Client: The target is an EfeO-type cupredoxin-like domain-containing protein from Gemmatimonadota.

Target sequence: MTLKQVGTLSGLLLTVAAVVWYTWPRPDTLIRVQRGGTAVVTNMFGQDTPLPDTIFVGGRGPKRKIRVVNEDTMQHRLAMFTIPAGEQTEYTVPPGTFGGMCSAHPNNGQLTFVIR

Starting minibinder: GEEKKKEYLFFFTKKFFSQLIKANKLYQENLGKKSQSEIEDVYRESVLVATLIHSIFLIVLNLDLSPEEKDKIIKKLMELMEKNMEEAEKFYNQ

This is the structural model for those sequences.
Amino acid sequence: MTLKQVGTLSGLLLTVAAVVWYTWPRPDTLIRVQRGGTAVVTNMFGQDTPLPDTIFVGGRGPKRKIRVVNEDTMQHRLAMFTIPAGEQTEYTVPPGTFGGMCSAHPNNGQLTFVIR
Amino acid sequence: GEEKKKEYLFFFTKKFFSQLIKANKLYQENLGKKSQSEIEDVYRESVLVATLIHSIFLIVLNLDLSPEEKDKIIKKLMELMEKNMEEAEKFYNQ
């Protein structure tokens, strides 16, 4: 292959890779309840941060996708969601503010979703 | 010439990866300070646009154009790359 052919092919391959990566299906928010009952938000790089008392969910389209993965041996409640032990569920919710009790917060605290 | 192509390739590719690194740095610095889904959207769009600009650069570098035409287009592509990062910075500085 010539240098011109390598450069053009590289540009085309990068374009395809970028589009596939950008359009890959994924939730707007991923929440994991770890073994032991601690909830974390997992970002696109697999990094975990503690689940805050108020979580802001943005995204594109008329509805948002929230995935909750319960890795614990007990059922957990996260506001309006109840997730059985060892299960994961993806919820599709409209914009709005939704709150309730959270068993995966210290002292069974309050969790509020602000969805835009 | 071929030496000029290698200079453009090295410089532009270095800028491209620098912008990818900065996009990640801005994302990491804003964890917990802004909506995670919003900063992920900004990060993904910034990376997509930068990658598309770099891809266009690779194609243009190898087109059968005069050196003056290539220089003008490559300078415009660099300007667009810098503007892409400025848009991301505006979001994080709100």

Consultant: Every structure and binding effect discussed here is a computed prediction rather than a measurement.

Client: The binder's Asp41 grazes target Gly59. Its Arg44 rests against target Trp21, Tyr22, Arg26 and Met44 and hydrogen-bonds to Tyr22's backbone. Does D41S with R44D improve binding?

Consultant: No, predicted binding is far worse, with no reliable placement on the target. Losing arginine's reach may cost more than relieving its repulsion with target Arg26 gains, though D41S could contribute. The starting sequence remains the working design.

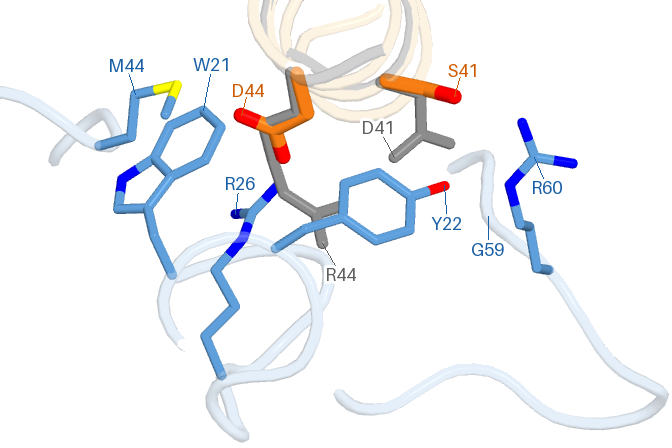
R44D and D41S are overlaid on the earlier pose near target Trp21, Tyr22 and Arg26, with old side chains gray, new ones orange and target residues blue. Throughout, dashed lines are the polar contacts of just the one model drawn; the text counts only contacts that most of the models share.

Client: Binder Leu31 brushes target Asn43 and Gln47, while Ser46 makes no lasting contact. Would the binder bind better or worse after L31Q and S46A?

Consultant: Better, by prediction, and this becomes the working design. Gln31 packs against target Asn43 and hydrogen-bonds to it, while binder Tyr27 loses its own bond there. Ala46 stays off the target. An amide plausibly suits this polar spot, but alanine may also steady the second helix.

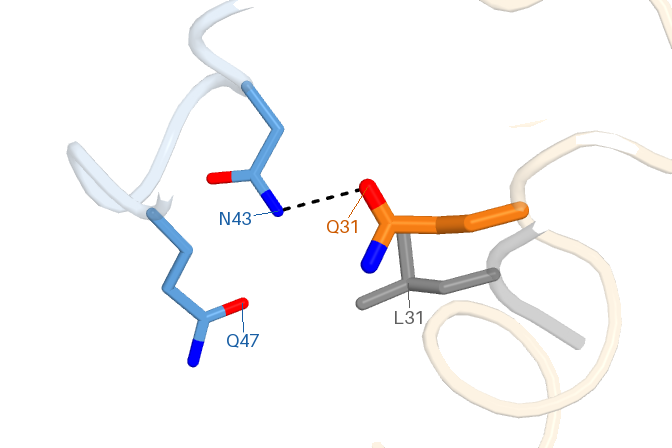
L31Q is shown beside target Asn43 and Gln47.

Client: Binder Gln28 hydrogen-bonds to target Gln47, and Ser37 touches target Asp28 and bonds to Gly58's backbone. Predict the outcome of Q28V with S37Q on complex formation.

Consultant: It is predicted to be disfavoured. Gln37 adds hydrogen bonds to target Asp28 and the Gly59 backbone, but Val28 loses contact. The lost Gln47 bond may outweigh those gains.

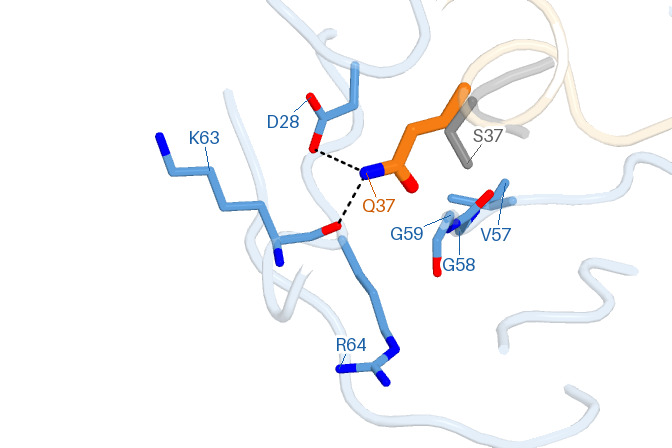
S37Q is shown near target Asp28, Gly58 and Gly59.

Client: S37Y replaces that same serine, and L52M changes a leucine lying against target Thr15. Does this variant bind more tightly than the working design?

Consultant: No, modelled binding is much weaker, and no convincing complex forms. A bulky ring may not fit where serine approaches the target backbone, although methionine's effect is unresolved.

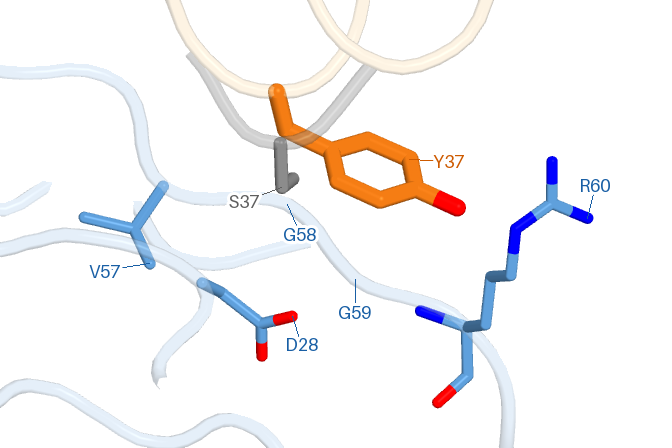
S37Y appears with target Asp28 and Val57 through Arg60.

Client: Binder Glu38 touches target Gly59, and Tyr43 nestles against target Trp21, Met44 and Phe45. Does E38N with Y43V improve binding?

Consultant: No, the prediction is far worse and leaves the binder's position uncertain. Valine probably cannot fill tyrosine's place on that hydrophobic patch, and both new residues are relatively poor helix formers.

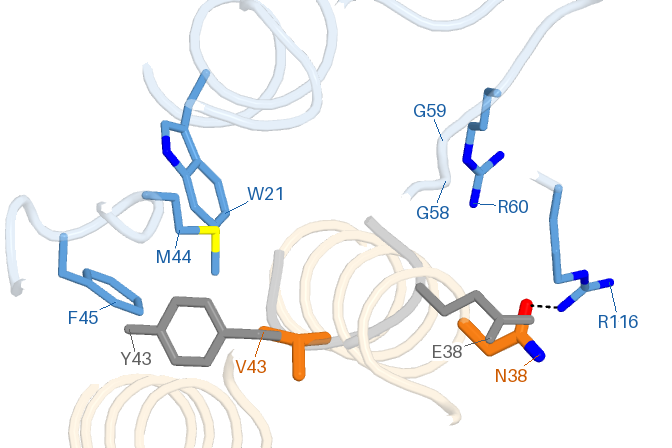
Y43V and E38N appear with target Trp21, Met44, Phe45 and Gly59.

Client: Would binding be better or worse after Y43M, at that same tyrosine, and E45K, at a glutamate salt-bridged to target Arg60?

Consultant: Much worse, according to the prediction, with no dependable arrangement. Methionine lacks the flat ring, and lysine would put positive charge near target Arg60. Either could be responsible.

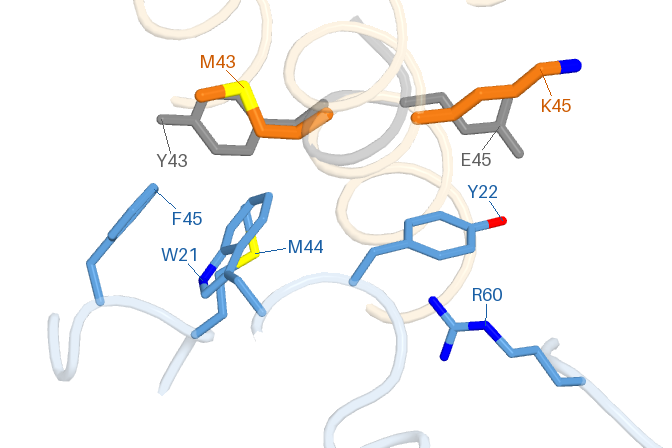
Y43M and E45K are shown near target Trp21, Met44, Phe45 and Arg60.

Client: Binder Tyr27 contacts target Asn43, Met44 and Phe45; Ser35 meets target Phe56 and Gly58; Val47 touches target Trp21. How should Y27A, S35N and V47L affect complex formation?

Consultant: It is predicted to be disfavoured. Ala27 retains only target Phe45, Asn35 disengages, and Leu47 keeps target Trp21. Binder Leu20, Ala23 and Asn24 now reach that phenylalanine, but binder Gln31 and Ser37 lose hydrogen bonds. The new packing apparently cannot cover the losses.

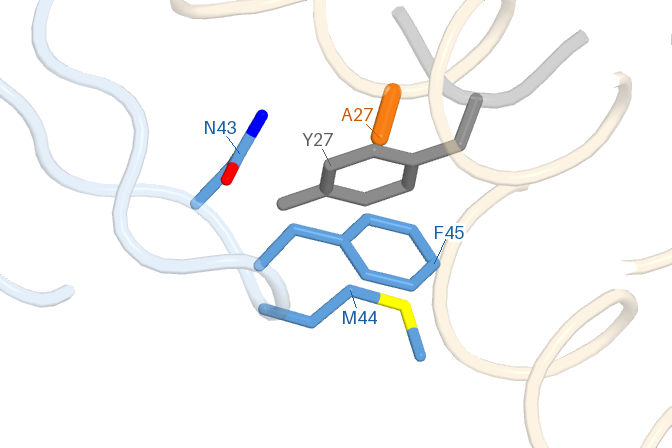
Y27A is shown against target Asn43, Met44 and Phe45.

Client: Asp64, in a binder loop, only skims target Lys4. Does the D64E variant bind more tightly?

Consultant: No, predicted binding is essentially unchanged, so the mutation is not kept. The longer Glu64 forms a salt bridge with target Lys4, but binder Glu40 loses one with target Arg26, perhaps cancelling the gain.

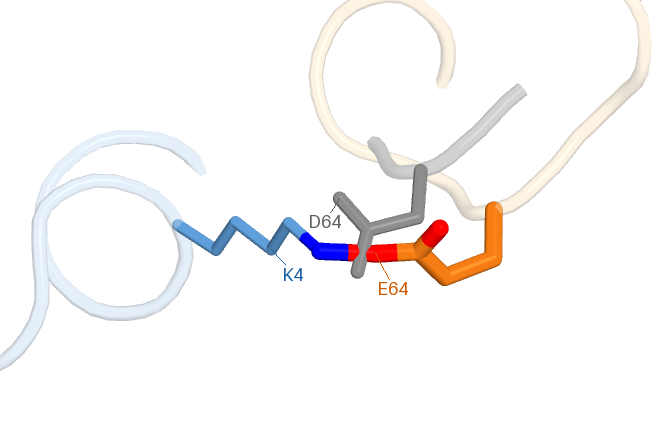
D64E appears beside target Lys4.

Client: Binder Ile21 has no regular target partner, Gln31 bonds to target Asn43, and Val47 meets target Trp21. Does combining I21K, Q31L and V47T improve binding?

Consultant: No, computed binding is far worse, without a trustworthy complex. Leucine cannot make glutamine's hydrogen bond, but the starting design docks with Leu31, so the added polarity at binder position 21 or 47 probably contributes.

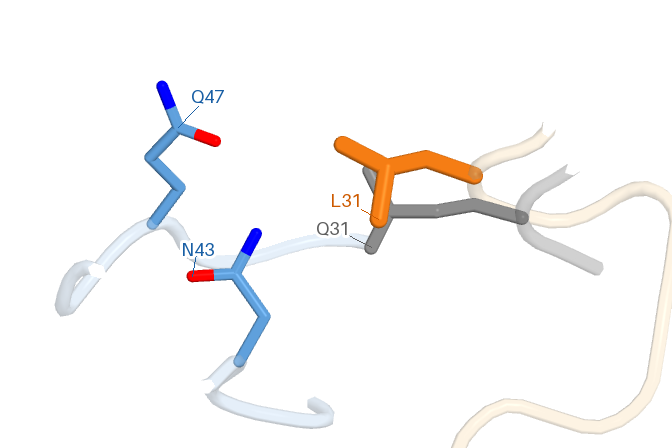
Q31L is shown with target Asn43 and Gln47.

Client: Binder Leu9 is off the interface, while Glu40 pairs with target Arg26 and touches Met44. Is binding better or worse after L9F and E40D?

Consultant: Better, as modelled, and both enter the working design. Phe9 makes no lasting contact, and Asp40 gives up the salt bridge, only grazing target Asp28, Asn43 and Met44. Binder Gln36 gains packing with target Val41, while some other contacts lapse. These shifts do not explain the improvement.

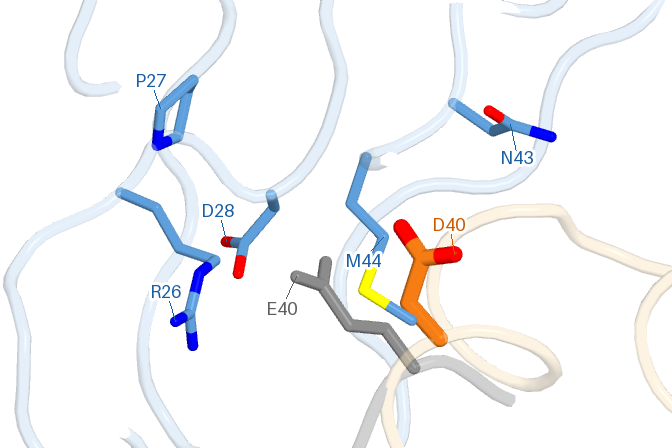
E40D appears among target Arg26, Asp28, Asn43 and Met44.

Client: Binder Glu45 touches target Tyr22 and pairs with Arg60, while Asp64 skims target Lys4. Predict the outcome of E45A with D64N.

Consultant: Complex formation is predicted to be about the same, and neither is kept. Ala45 loses the salt bridge and hardly reaches target Tyr22, while Asn64 hydrogen-bonds to target Lys4. Either the bridge is dispensable or the new bond may compensate.

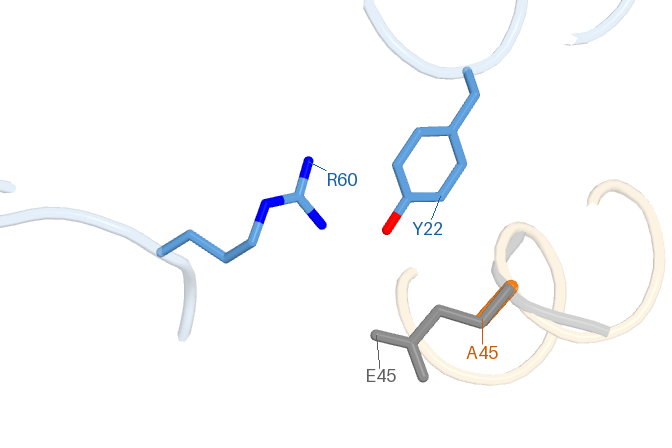
E45A is shown near target Tyr22 and Arg60.

Client: Glu69, in the binder's third helix, has no steady partner on the target. Does the E69I variant bind more tightly?

Consultant: No, expected binding is essentially unchanged, and Glu69 stays. Ile69 is also off the interface. Binder Tyr43 regains target Trp21, while Glu45 loses its bridge to target Arg60, again suggesting that bridge is optional.

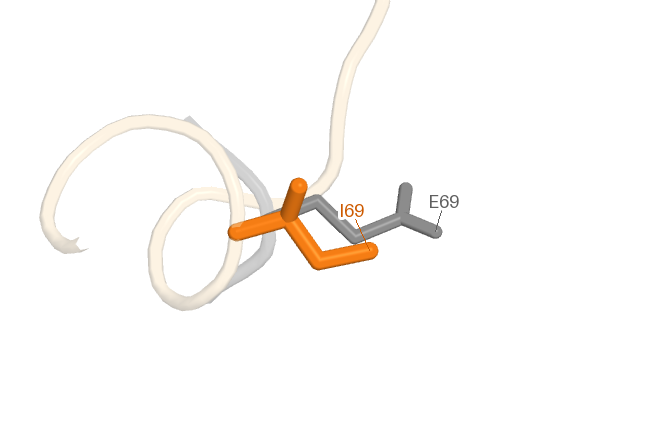
E69I is shown with no target residue close enough to draw.

Client: Binder Asp40 lightly contacts target Asp28, Asn43 and Met44, and Leu58 lies over target Gly11. Does D40K with L58A improve binding?

Consultant: No, it makes predicted binding far worse, with no settled docking. Lysine might be repelled by target Arg26, and alanine may be too short to cover the helix surface that glycine leaves open.

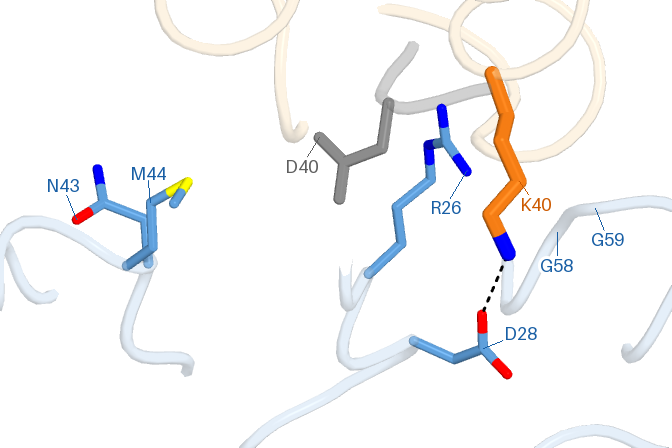
D40K appears with target Arg26, Asp28, Asn43 and Met44.

Client: Binder Phe9 is outside the interface, and Leu52 rests on target Thr15. Would binding be better or worse after F9L and L52I?

Consultant: Neither, it is predicted to be similar, so the working design stands. Leu9 stays clear of the target, and Ile52 scarcely reaches target Thr15. Binder Leu48 picks up target Val19 and Tyr43 regains target Trp21, possibly making up the difference.

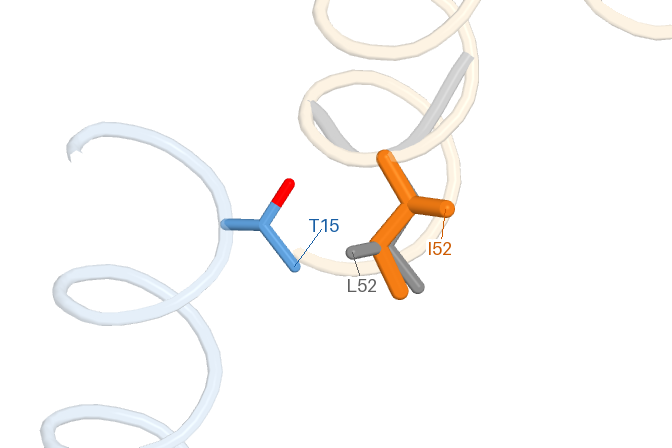
L52I is shown beside target Thr15.

Client: Binder Gln36 lies against target Val41 and Asn43, and Glu38 now forms a salt bridge with target Arg116. Predict the outcome of Q36S with E38P.

Consultant: Complex formation is predicted to be strongly disfavoured, and no clear binding mode emerges. Serine offers less packing surface, while proline removes the charge and may distort the start of the second helix.

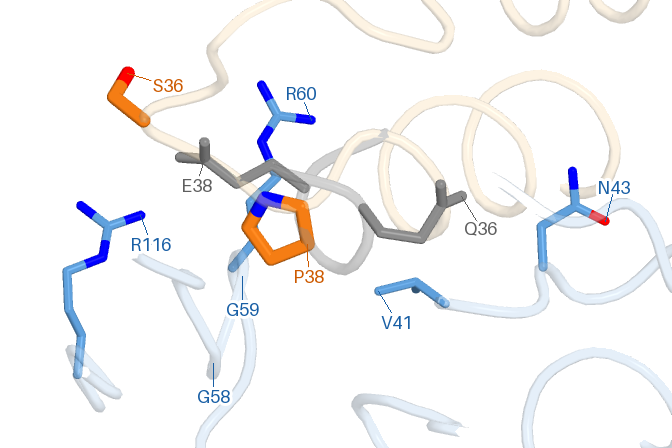
Q36S and E38P are overlaid on the earlier pose near target Val41, Asn43 and Arg116.

Client: E38Q changes that same glutamate, and S55V replaces a serine hydrogen-bonded to target Thr15 and the Gly11 backbone. Does this variant bind more tightly?

Consultant: No, modelled binding is much weaker. Gln38 has no lasting contact, and Val55 merely brushes target Gly11, Leu14 and Thr15. A small hydroxyl probably suits this close approach between helices, though the lost salt bridge may matter too.

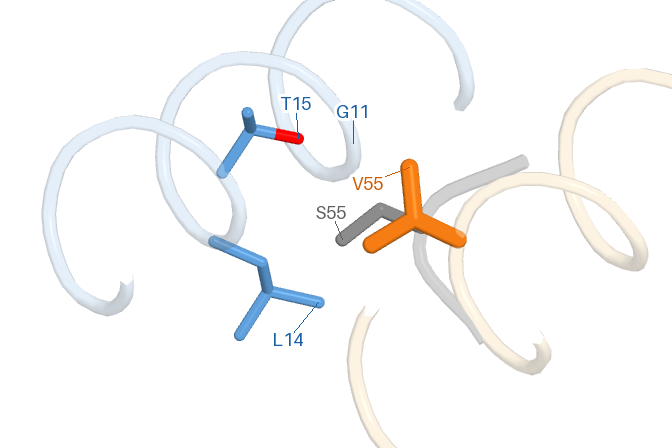
S55V appears against target Gly11, Leu14 and Thr15.

Client: Binder Glu38 pairs with target Arg116, Asp40 skims the area around target Met44, and Tyr43 contacts target Met44 and Phe45. Do E38N, D40S and Y43I improve binding?

Consultant: No, the prediction is far worse, and the placement is too uncertain to read contacts. Removing two negative charges and an aromatic ring may undermine this stretch, but their effects cannot be separated.

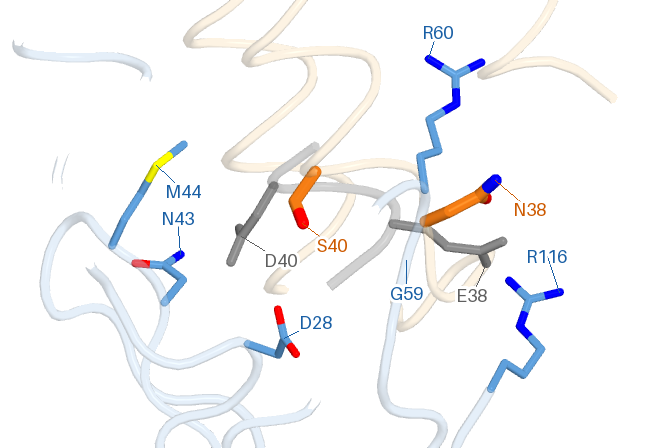
D40S and E38N are overlaid on the earlier pose near target Asp28, Met44 and Arg116.

Client: Ala23 in the binder's first helix and Lys75 and Glu79 in its third all lack steady target contacts. Is binding better or worse after A23L, K75E and E79K?

Consultant: Better, by prediction, and all three join the working design. None engages the target. Binder Tyr27 regains its hydrogen bond to target Asn43, Ser55 reaches target Leu14, and Glu45 loses its bridge to target Arg60. An indirect effect through helix packing is possible.

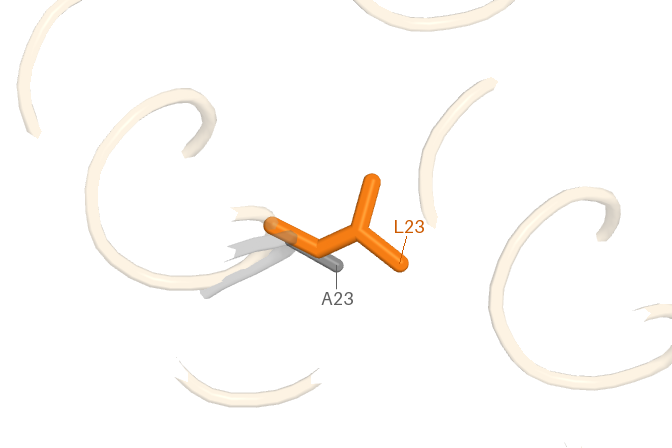
A23L is shown with no target residue within drawing range.

Client: Phe10, in the binder's first helix, makes no sustained target contact. Does the F10K variant bind more tightly than the working design?

Consultant: Yes, it is predicted to bind more tightly and is kept. Lys10 also stays off the target. Binder Ser35 shifts its hydrogen bond from the backbone of target Phe56 to that of Gly58 and touches Val57. Binder Glu38 reaches target Gly58, while binder Ser37 loses its bond there. The benefit seems indirect, and the contacts do not establish its cause.

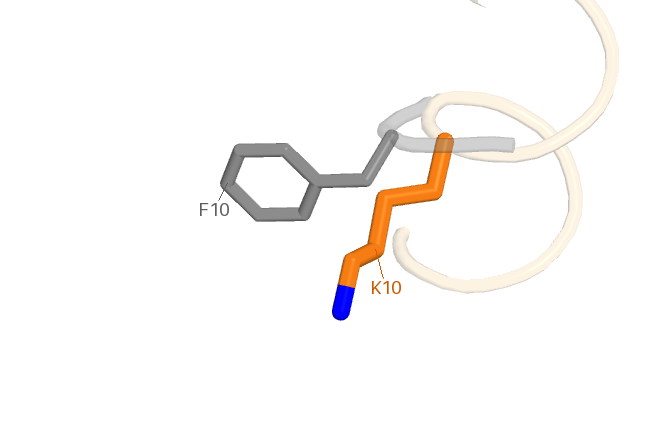
F10K appears with no target residue near enough to show.

Client: Which design is best overall?

Consultant: The one carrying L9F, F10K, A23L, L31Q, E40D, S46A, K75E and E79K. Its predicted binding is far better than the start's, and its interface is modelled with confidence.

Final sequence: GEEKKKEYFKFFTKKFFSQLIKLNKLYQENQGKKSQSEIDDVYREAVLVATLIHSIFLIVLNLDLSPEEKDKIIEKLMKLMEKNMEEAEKFYNQ

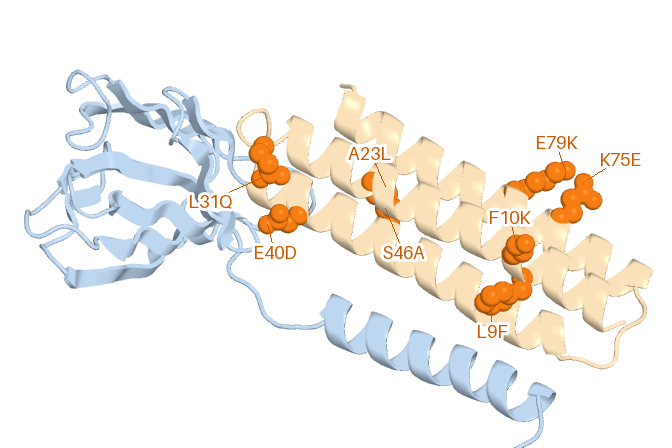
The whole final complex shows the target in pale blue and the binder in pale orange, with side chains that differ from the start as orange spheres.

Client: What does this target want from a binder?

Consultant: The predictions favour a binder helix laid along the target's helix. Binder Val47, Leu48, Thr51, Leu52 and Leu58 supply mostly nonpolar packing from target Gly11 to Tyr22, with a small hydroxyl at position 55 bonding to target Gly11 and Thr15. Aromatic rings at binder positions 27 and 43 cover target Met44 and Phe45, and the long Arg44 lies against target Trp21 and Tyr22.

Around that core, they favour amides at binder positions 28 and 31 for target Gln47 and Asn43, and small polar residues at 35 and 37. Acidic binder residues meet target Lys4, Arg60 and Lys63, though individual salt bridges appear negotiable.

Designs that replace either interface tyrosine, Arg44, Glu38 or Ser55, enlarge Ser37, or pair Lys40 with a shortened residue 58 all fare worse. Those binder mutations come in combinations, so each is a caution rather than a proven cause. Positions off the interface also deserve attention, since the predictions favour F10K without any steady contact of its own.